# Side-chain swaps in a minibinder for a TetR-type protein

How does a small protein cover a greasy surface while accommodating the charges scattered through it? This site on a bacterial HTH tetR-type domain-containing protein mixes leucines, methionines and aromatic rings with lysine, arginine and acidic side chains. The first group favors burial, while the second needs water or a polar partner.

The binder has 67 residues and two helices. Every structure here is a computed model of the complex, and every outcome is a prediction, with nothing measured.

Target sequence: MARNKHPEVTVDRILEVSKRLFLEKGYDNTTIQDIVHELDGLTKGAVYYHFRSKEEIMNALEDKMFFDNDPFEAIKKHTELTALEKIQLVIKQNKADEEQMELMKQSIPLLENPHVLARSLDTNRRILFPRWLELIEEGQKDGSIKVENAQPLAEFLVLLDFWFIPSLFPGGNEEFYQRYLFITELLDKMGLPIRDEEMEGYIKDSPLFSD

Starting binder sequence: GIQEAFDKLMKEFKTLIEIAQDAQKKLEKDPDDEVARSVFDAAITLLAILHSMFSFFVMMGYLFGGN

Predicted structure:
């Protein structure tokens, strides 16, 4: 049995093959043997060295998909910015277009599934909450975020995503704008003033409010 | 950078939505299609992870990206 000198590459290969098989033939219909068969040069024992079950593989895949797309990791490199400025940068740099909005609309019926909602909440609590907490605490230290109690604010931000899900809180573009105004004002009064002059200018010109 | 992360998120999101919708169509034709059901469950599990990151950041970015 050849020893792999780059174990992170082996894990990535296992996860990539597993993702493909789960999405082609289904999680229930995919076995560890199927995964091993698709991995040239790896034994069943080598796969079990990394993952003791299919459930461990799925959990690791979920974590990798999150971390590969984690905007909080992308902003850590901006050491010249305050925590507040990092939050504002993430918001300003995501420029959604018509294709992105259409994809979001297509996902809404899938989110009506209660198990999907419960899983999303669990993911946000486990993964997003620590990232929000770290960033808010960074802002308390650098003076850019003046909230008194970081933990409830971080928990609230994790829950905030669900307020913008139309199947839970129906409304059109005007209602979403009113929610945006309400929540940004509330956050400002709590010591997290996420809107700045640039954002206020963009609000006037937003397609949400100009159609 | 940050935009690159969102671009990757959008590509993953699109792929998972298409897989879930295809499986859903198969289930509409044959509700007992266990493979299609299992594929649908896998796709929506992975989609749920990306959607929770996607919905807030995309909505906020949409409010500011509107040309």

Each candidate makes one or two swaps in the parent, the best binder so far, and is compared with it. Swaps carry forward only when a candidate becomes the new parent.

1. The swap p.Ala48Leu, in helix 2, ranks better. Alanine offers a backbone hydrogen bond to target Ser120, whereas leucine lies against Arg119, Ser120 and Thr123. Binder Asp41 also gains a salt bridge and a backbone hydrogen bond to target Arg119. The larger side chain probably fills spare room along this target helix, outweighing a few contacts lost elsewhere. This candidate becomes the parent.

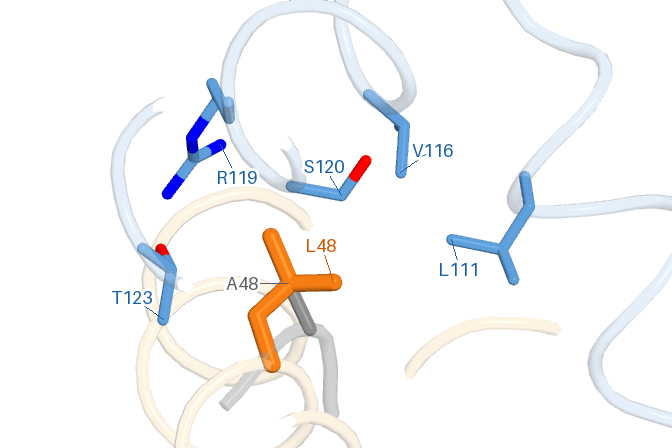
The p.Ala48Leu site, with the old side chain in gray, the new one in orange and target residues, including Arg119, Ser120 and Thr123, in blue. In every panel, a dashed line is a polar contact in that particular model; some don't hold up in repeat predictions, and the text doesn't count them.

2. With p.Ala42Thr, in helix 2, the ranking is about the same. Threonine keeps alanine's contact with target Phe22, reaches Leu23 and forms a hydrogen bond to the Tyr27 backbone. The cost of taking its hydroxyl out of water may cancel those gains. The parent keeps alanine.

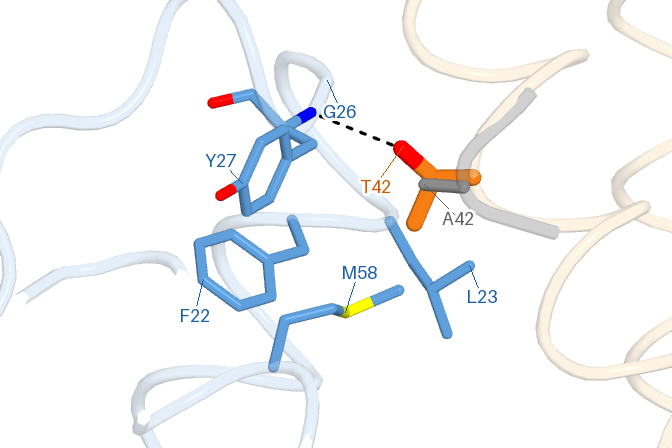
The p.Ala42Thr swap beside target Phe22, Leu23 and Tyr27.

3. In helix 1, p.Leu16Phe is predicted to destabilize the complex. Leucine rests against target Leu23, and phenylalanine extends to Lys19 and Met65 as well. The added contacts do not explain the decline, though a rigid ring may fit this spot less comfortably.

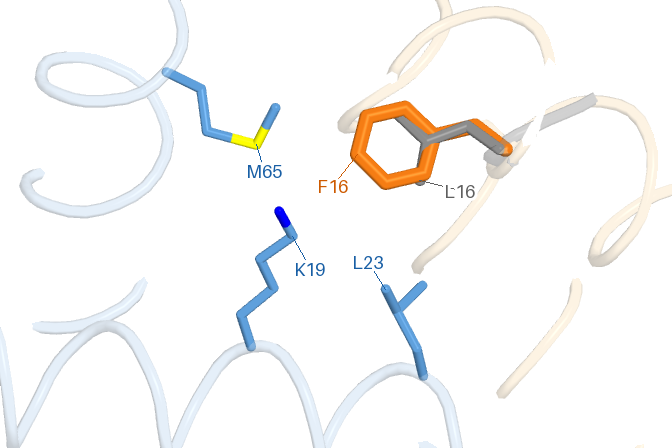
Target Lys19, Leu23 and Met65 around p.Leu16Phe.

4. Pairing p.Gly1Ser at the N-terminus with p.Leu48Phe comes out behind in the prediction. Glycine grazes target Ala74, and serine finds no lasting partner. The phenylalanine keeps target Ser120 but leaves Arg119 and Thr123 for Leu111, Val116, Phe162 and Ile165. Binder Asp41 loses its bonds to target Arg119, a plausible cost, although neither swap is tested alone.

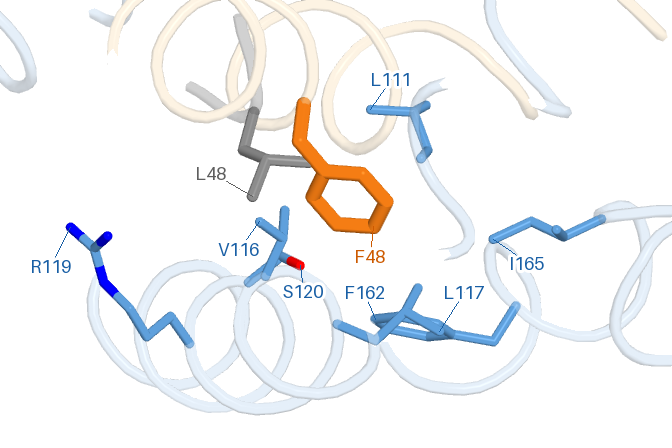
The p.Leu48Phe swap with target Leu111, Val116, Arg119, Ser120, Phe162 and Ile165.

5. Together, p.Ile44Phe and p.Leu47Val in helix 2 are expected to hurt. The ring at position 44 keeps target Leu110 and Val116 but trades Arg119 for Leu111, and binder Asp41 loses its salt bridge. Position 47 exchanges a faint contact with target Leu110 for one with Ser107. Disruption around Arg119 may again contribute, but so may the shorter valine.

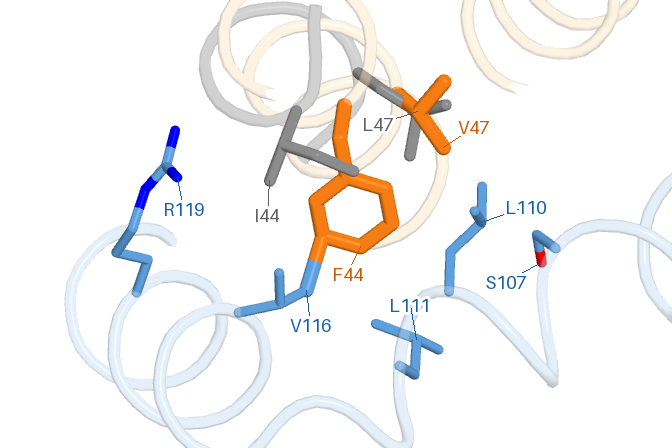
Swaps p.Ile44Phe and p.Leu47Val near target Ser107, Leu110, Leu111, Val116 and Arg119.

6. The candidate carrying p.Ile49Tyr and p.Phe64Tyr, both in helix 2, ranks far worse. Binder Tyr49 gives up isoleucine's contact with target Phe66 and forms hydrogen bonds to Glu62 and Arg126. Binder Tyr64 leaves target Tyr180 and bonds to Glu198. These polar links apparently fail to repay the lost nonpolar packing, though each swap's share is unknown.

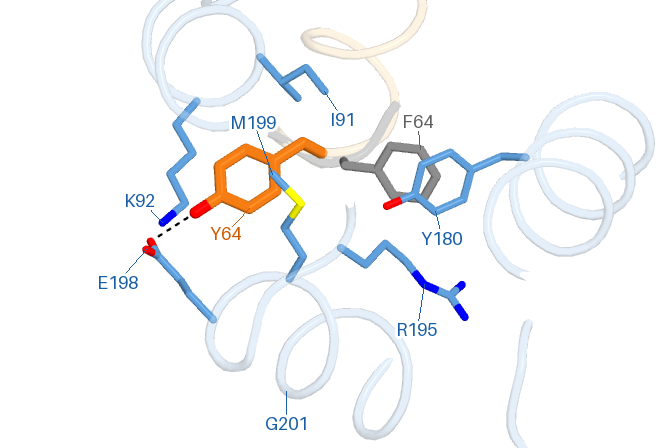
The p.Phe64Tyr swap among target Lys92, Tyr180, Glu198 and Met199.

7. Combining p.Asp41Trp and p.Leu46Asp in helix 2 is predicted to destabilize the complex severely. In the parent, Asp41 pairs with target Arg119, while Leu46 nestles against target Leu23, Leu61 and Met65. The candidate cannot be placed reliably, so its new contacts are unknown. Removing a salt bridge and pushing a charge into a greasy patch could both be costly.

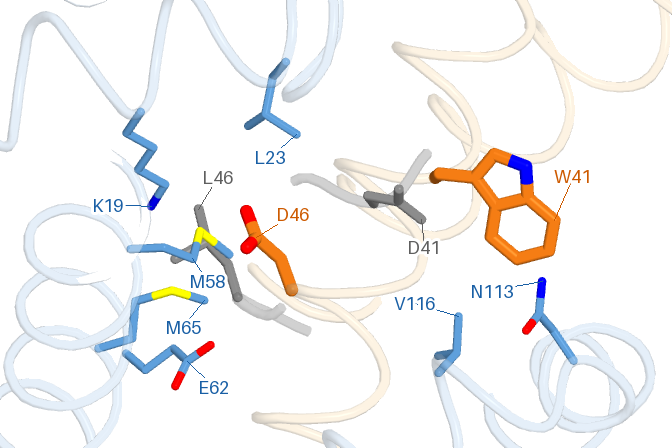
Swaps p.Leu46Asp and p.Asp41Trp with target residues including Leu23, Met58, Met65 and Val116.

8. The combination of p.Lys8His, in helix 1, and p.Leu48Phe ranks worse. Lysine only skims target Asp68 and Asn69, whereas histidine forms a hydrogen bond to Asn69. Phenylalanine again leaves target Arg119 and Thr123, and binder Asp41 again loses its bonds. Seeing this pattern with different companion swaps suggests that leucine suits position 48 better.

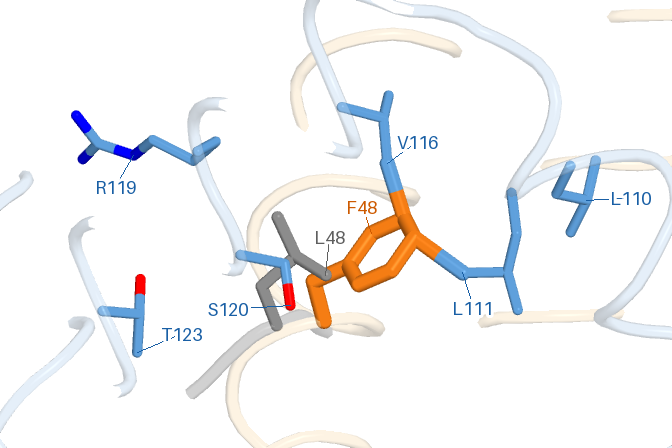
Target Leu111, Val116, Arg119, Ser120 and Thr123 around p.Leu48Phe.

9. With p.Gly1Ala and p.Leu46Gly, the design comes out behind in the prediction. Position 1 remains in marginal contact with target Ala74. At position 46, leucine's contacts with target Leu23, Leu61 and Met65 dwindle to a brush with Met65. Glycine probably leaves a cavity and may loosen helix 2, making it the likelier cause.

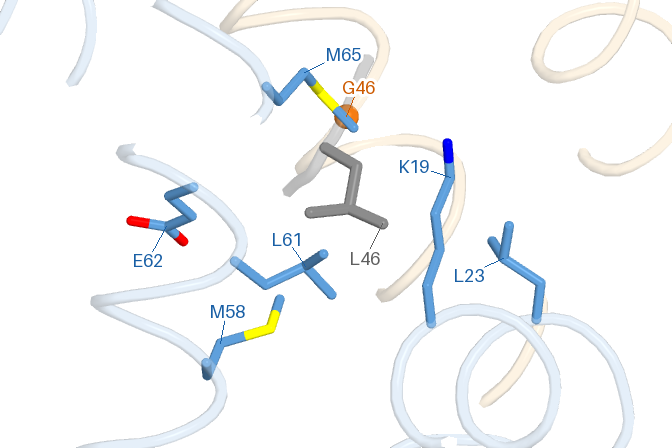
The p.Leu46Gly swap facing target Leu23, Leu61 and Met65.

10. Making p.Ala42Thr alongside p.Met59Ile, farther along helix 2, leaves the prediction essentially unchanged. Threonine again adds target Leu23 and a hydrogen bond to the Tyr27 backbone. Position 59 moves from target Met101 to Met104 and Phe164, which looks like an even trade of nonpolar partners. Neither swap is kept.

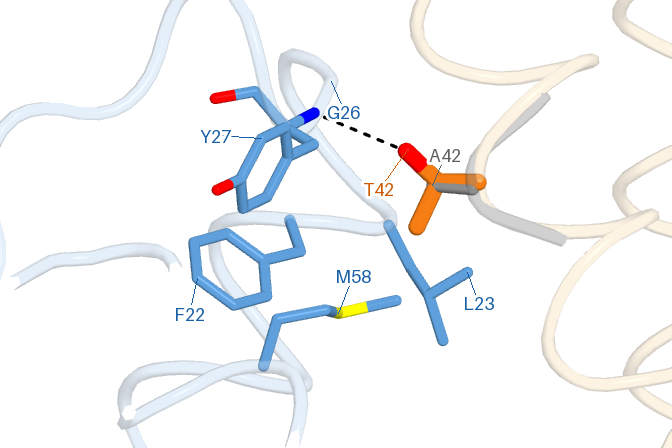
Target Phe22, Leu23, Gly26, Tyr27 and Met58 around p.Ala42Thr.

11. The swaps p.Ile17Leu in helix 1 and p.Met53Leu in helix 2 are together predicted to stabilize the complex. Position 17 retains target Gln106 and adds Ser107. Position 53 retains target Phe66, Asn69 and Asp70 and adds Pro71. Leucine favors helices more than isoleucine does and has less flexibility to lose than methionine, so either swap could help. Both enter the new parent.

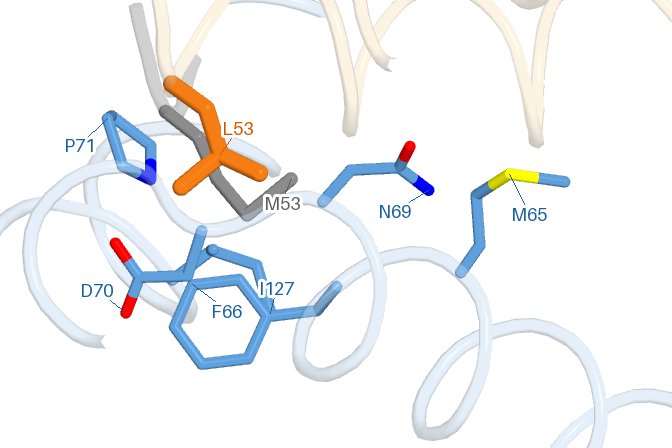
The p.Met53Leu swap beside target Phe66, Asn69, Asp70 and Pro71.

12. A candidate with p.Phe13Ile in helix 1 and p.Phe57Met in helix 2 ranks about level with the parent. Position 13 keeps target Leu103 but loses Ser107, while position 57 keeps target Phe72 and Val90 but loses Ile91 and Trp132. Gains elsewhere, such as binder Leu17 meeting target Leu110, may compensate. The parent retains both rings.

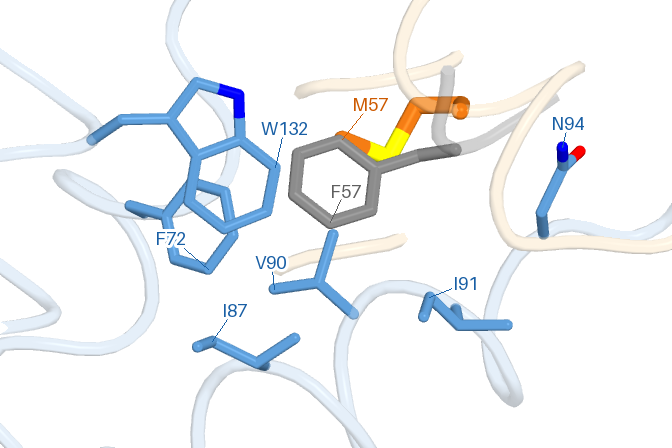
The p.Phe57Met swap among target Phe72, Val90, Ile91 and Trp132.

13. On its own, p.Ser52Ile in helix 2 is expected to hurt. Serine sits against target Asn124, and isoleucine also reaches Thr123, Ile127 and Leu128. However, binder Ser55 loses its hydrogen bond to target Asp161, and binder Thr45 and Leu46 lose contacts too. The extra bulk may nudge the helix away from its other partners.

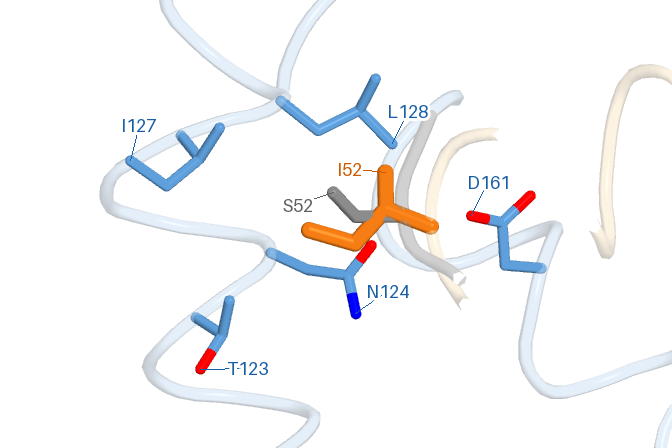
Target Thr123, Asn124, Ile127, Leu128 and Asp161 around p.Ser52Ile.

14. The pair p.Phe13Arg and p.Leu47Phe ranks worse. Arginine stays against target Leu103 and forms a hydrogen bond to Gln100, but loses Ser107. Position 47, previously just within reach of target Leu110, now meets Ser107. Partly burying a charge or crowding in a ring could be responsible, and the contacts do not settle which.

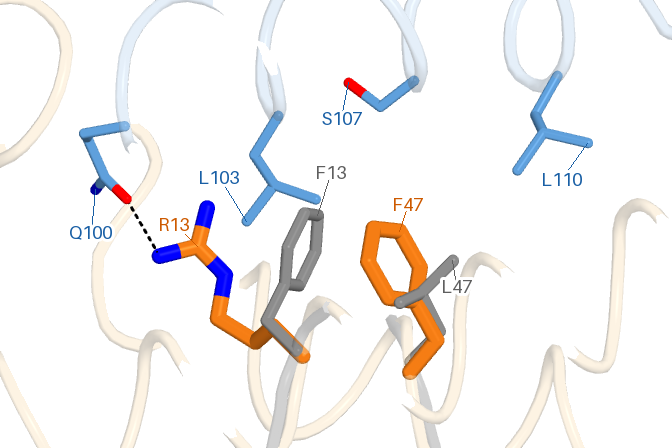
Swaps p.Phe13Arg and p.Leu47Phe with target Gln100, Leu103, Ser107 and Leu110.

15. The neighboring helix 2 swaps p.Met59Glu and p.Met60Phe are expected to make little difference. Glutamate leaves target Met101, Met104 and Phe164 for a hydrogen bond to Tyr180. Phenylalanine keeps target Ile91 and Tyr180 while trading Phe164 for Thr184. Gains and losses seem to balance, and the parent stands.

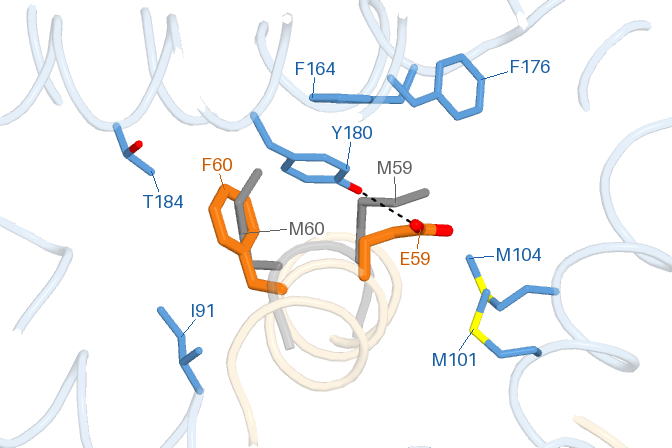
Swaps p.Met59Glu and p.Met60Phe near target Ile91, Met101, Phe164, Tyr180 and Thr184.

16. At the C-terminus, p.Asn67Glu comes out about even in the prediction. Asparagine makes only glancing contacts, including one with target Glu98, and glutamate brings a like charge close to that residue. New backbone hydrogen bonds from binder Gly65 and Gly66 to target Tyr202 may offset the repulsion. Asparagine stays.

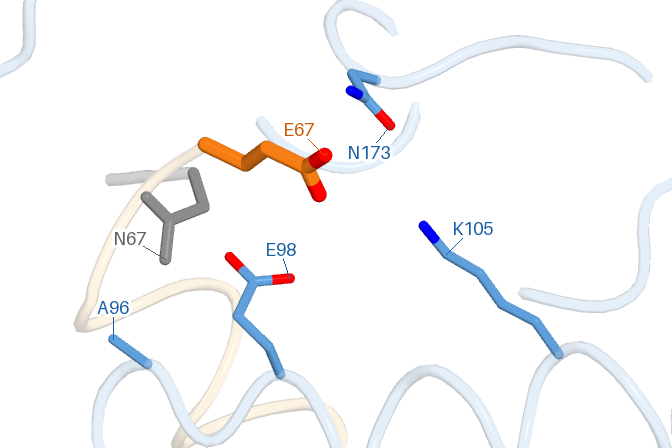
The p.Asn67Glu swap with target Ala96, Glu98, Lys105 and Asn173.

17. In helix 1, p.Ala5Leu with p.Leu9Gly comes out ahead in the prediction. Alanine scarcely reaches target Ala74, but leucine at position 5 settles against the target's Asn69 and Pro71. One turn along, position 9 largely releases Asn69. Glycine usually weakens a helix, yet here it may make room for the new leucine. Neither swap is isolated, and both pass into the new parent.

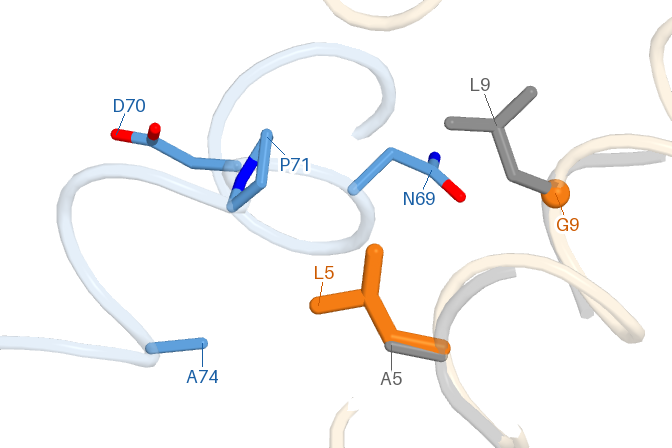
Swaps p.Ala5Leu and p.Leu9Gly beside target Asn69, Asp70, Pro71 and Ala74.

18. With p.Leu53Val and p.Asn67Leu, the ranking hardly moves. Valine holds target Phe66 and Pro71 but loses Asn69 and Ile127. The terminal residue goes from grazing target Ala96 to lying against Lys92, Glu198, Met199 and Tyr202. A gain at the tail could be masking a loss in the helix. Neither swap carries forward.

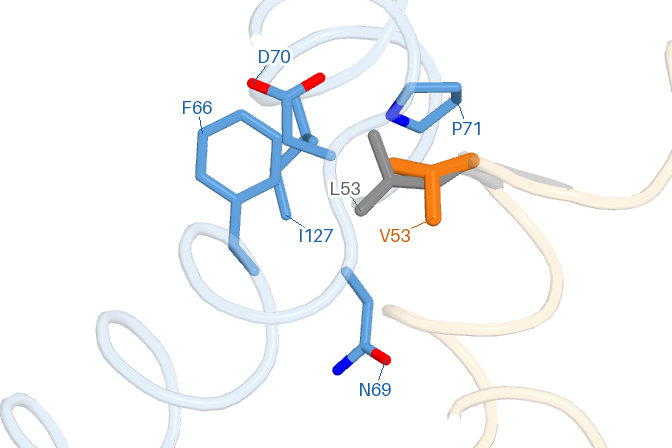
Target Phe66, Asn69, Pro71 and Ile127 around p.Leu53Val.

The best design overall is candidate 17, which carries p.Ala5Leu, p.Leu9Gly, p.Ile17Leu, p.Ala48Leu and p.Met53Leu. It ranks far better than the starting binder, and its interface is predicted with confidence.

Final binder sequence: GIQELFDKGMKEFKTLLEIAQDAQKKLEKDPDDEVARSVFDAAITLLLILHSLFSFFVMMGYLFGGN

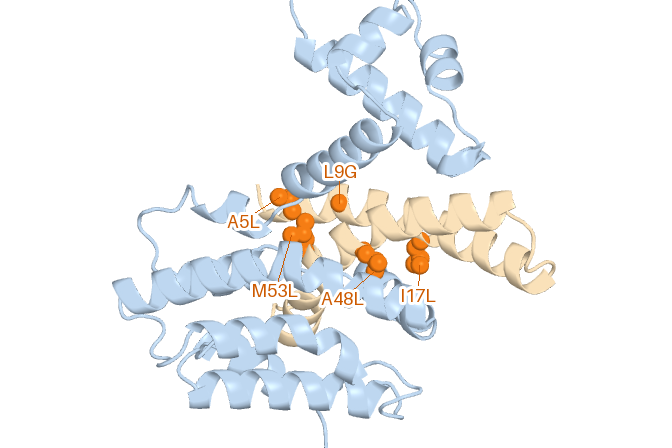
The whole final complex, with the target in pale blue, the binder in pale orange and side chains that differ from the start as orange spheres.

What does this target want from a binder? The predictions favor a nonpolar face on helix 2 with carefully sized side chains. Binder Leu46 covers the target patch around Leu61 and Met65, while binder Ile49 and Leu53 meet target Phe66. Binder Leu48 has the clearest support, since it ranks better as a lone swap, and it comes with a salt bridge from binder Asp41 to target Arg119. Farther along, binder Phe56, Phe57, Met60 and Phe64 cover more hydrophobic surface, and positions 57 and 60 appear to accept other nonpolar residues.

On helix 1, the predictions favor leucine at position 5 together with glycine at 9, and leucine at 17 as tested alongside Leu53. Position 16 fares better with leucine than phenylalanine. Back on helix 2, position 52 is better served by a small, polar serine facing target Asn124 than by isoleucine.

The paired swaps give less certain warnings: avoid aspartate or glycine at binder position 46, phenylalanine at 44, 47 or 48, arginine at 13, tyrosines at 49 and 64 together, and changes that break the Asp41 salt bridge. In these models, reaching more target residues is not enough, and a new side chain also has to suit the interactions around it.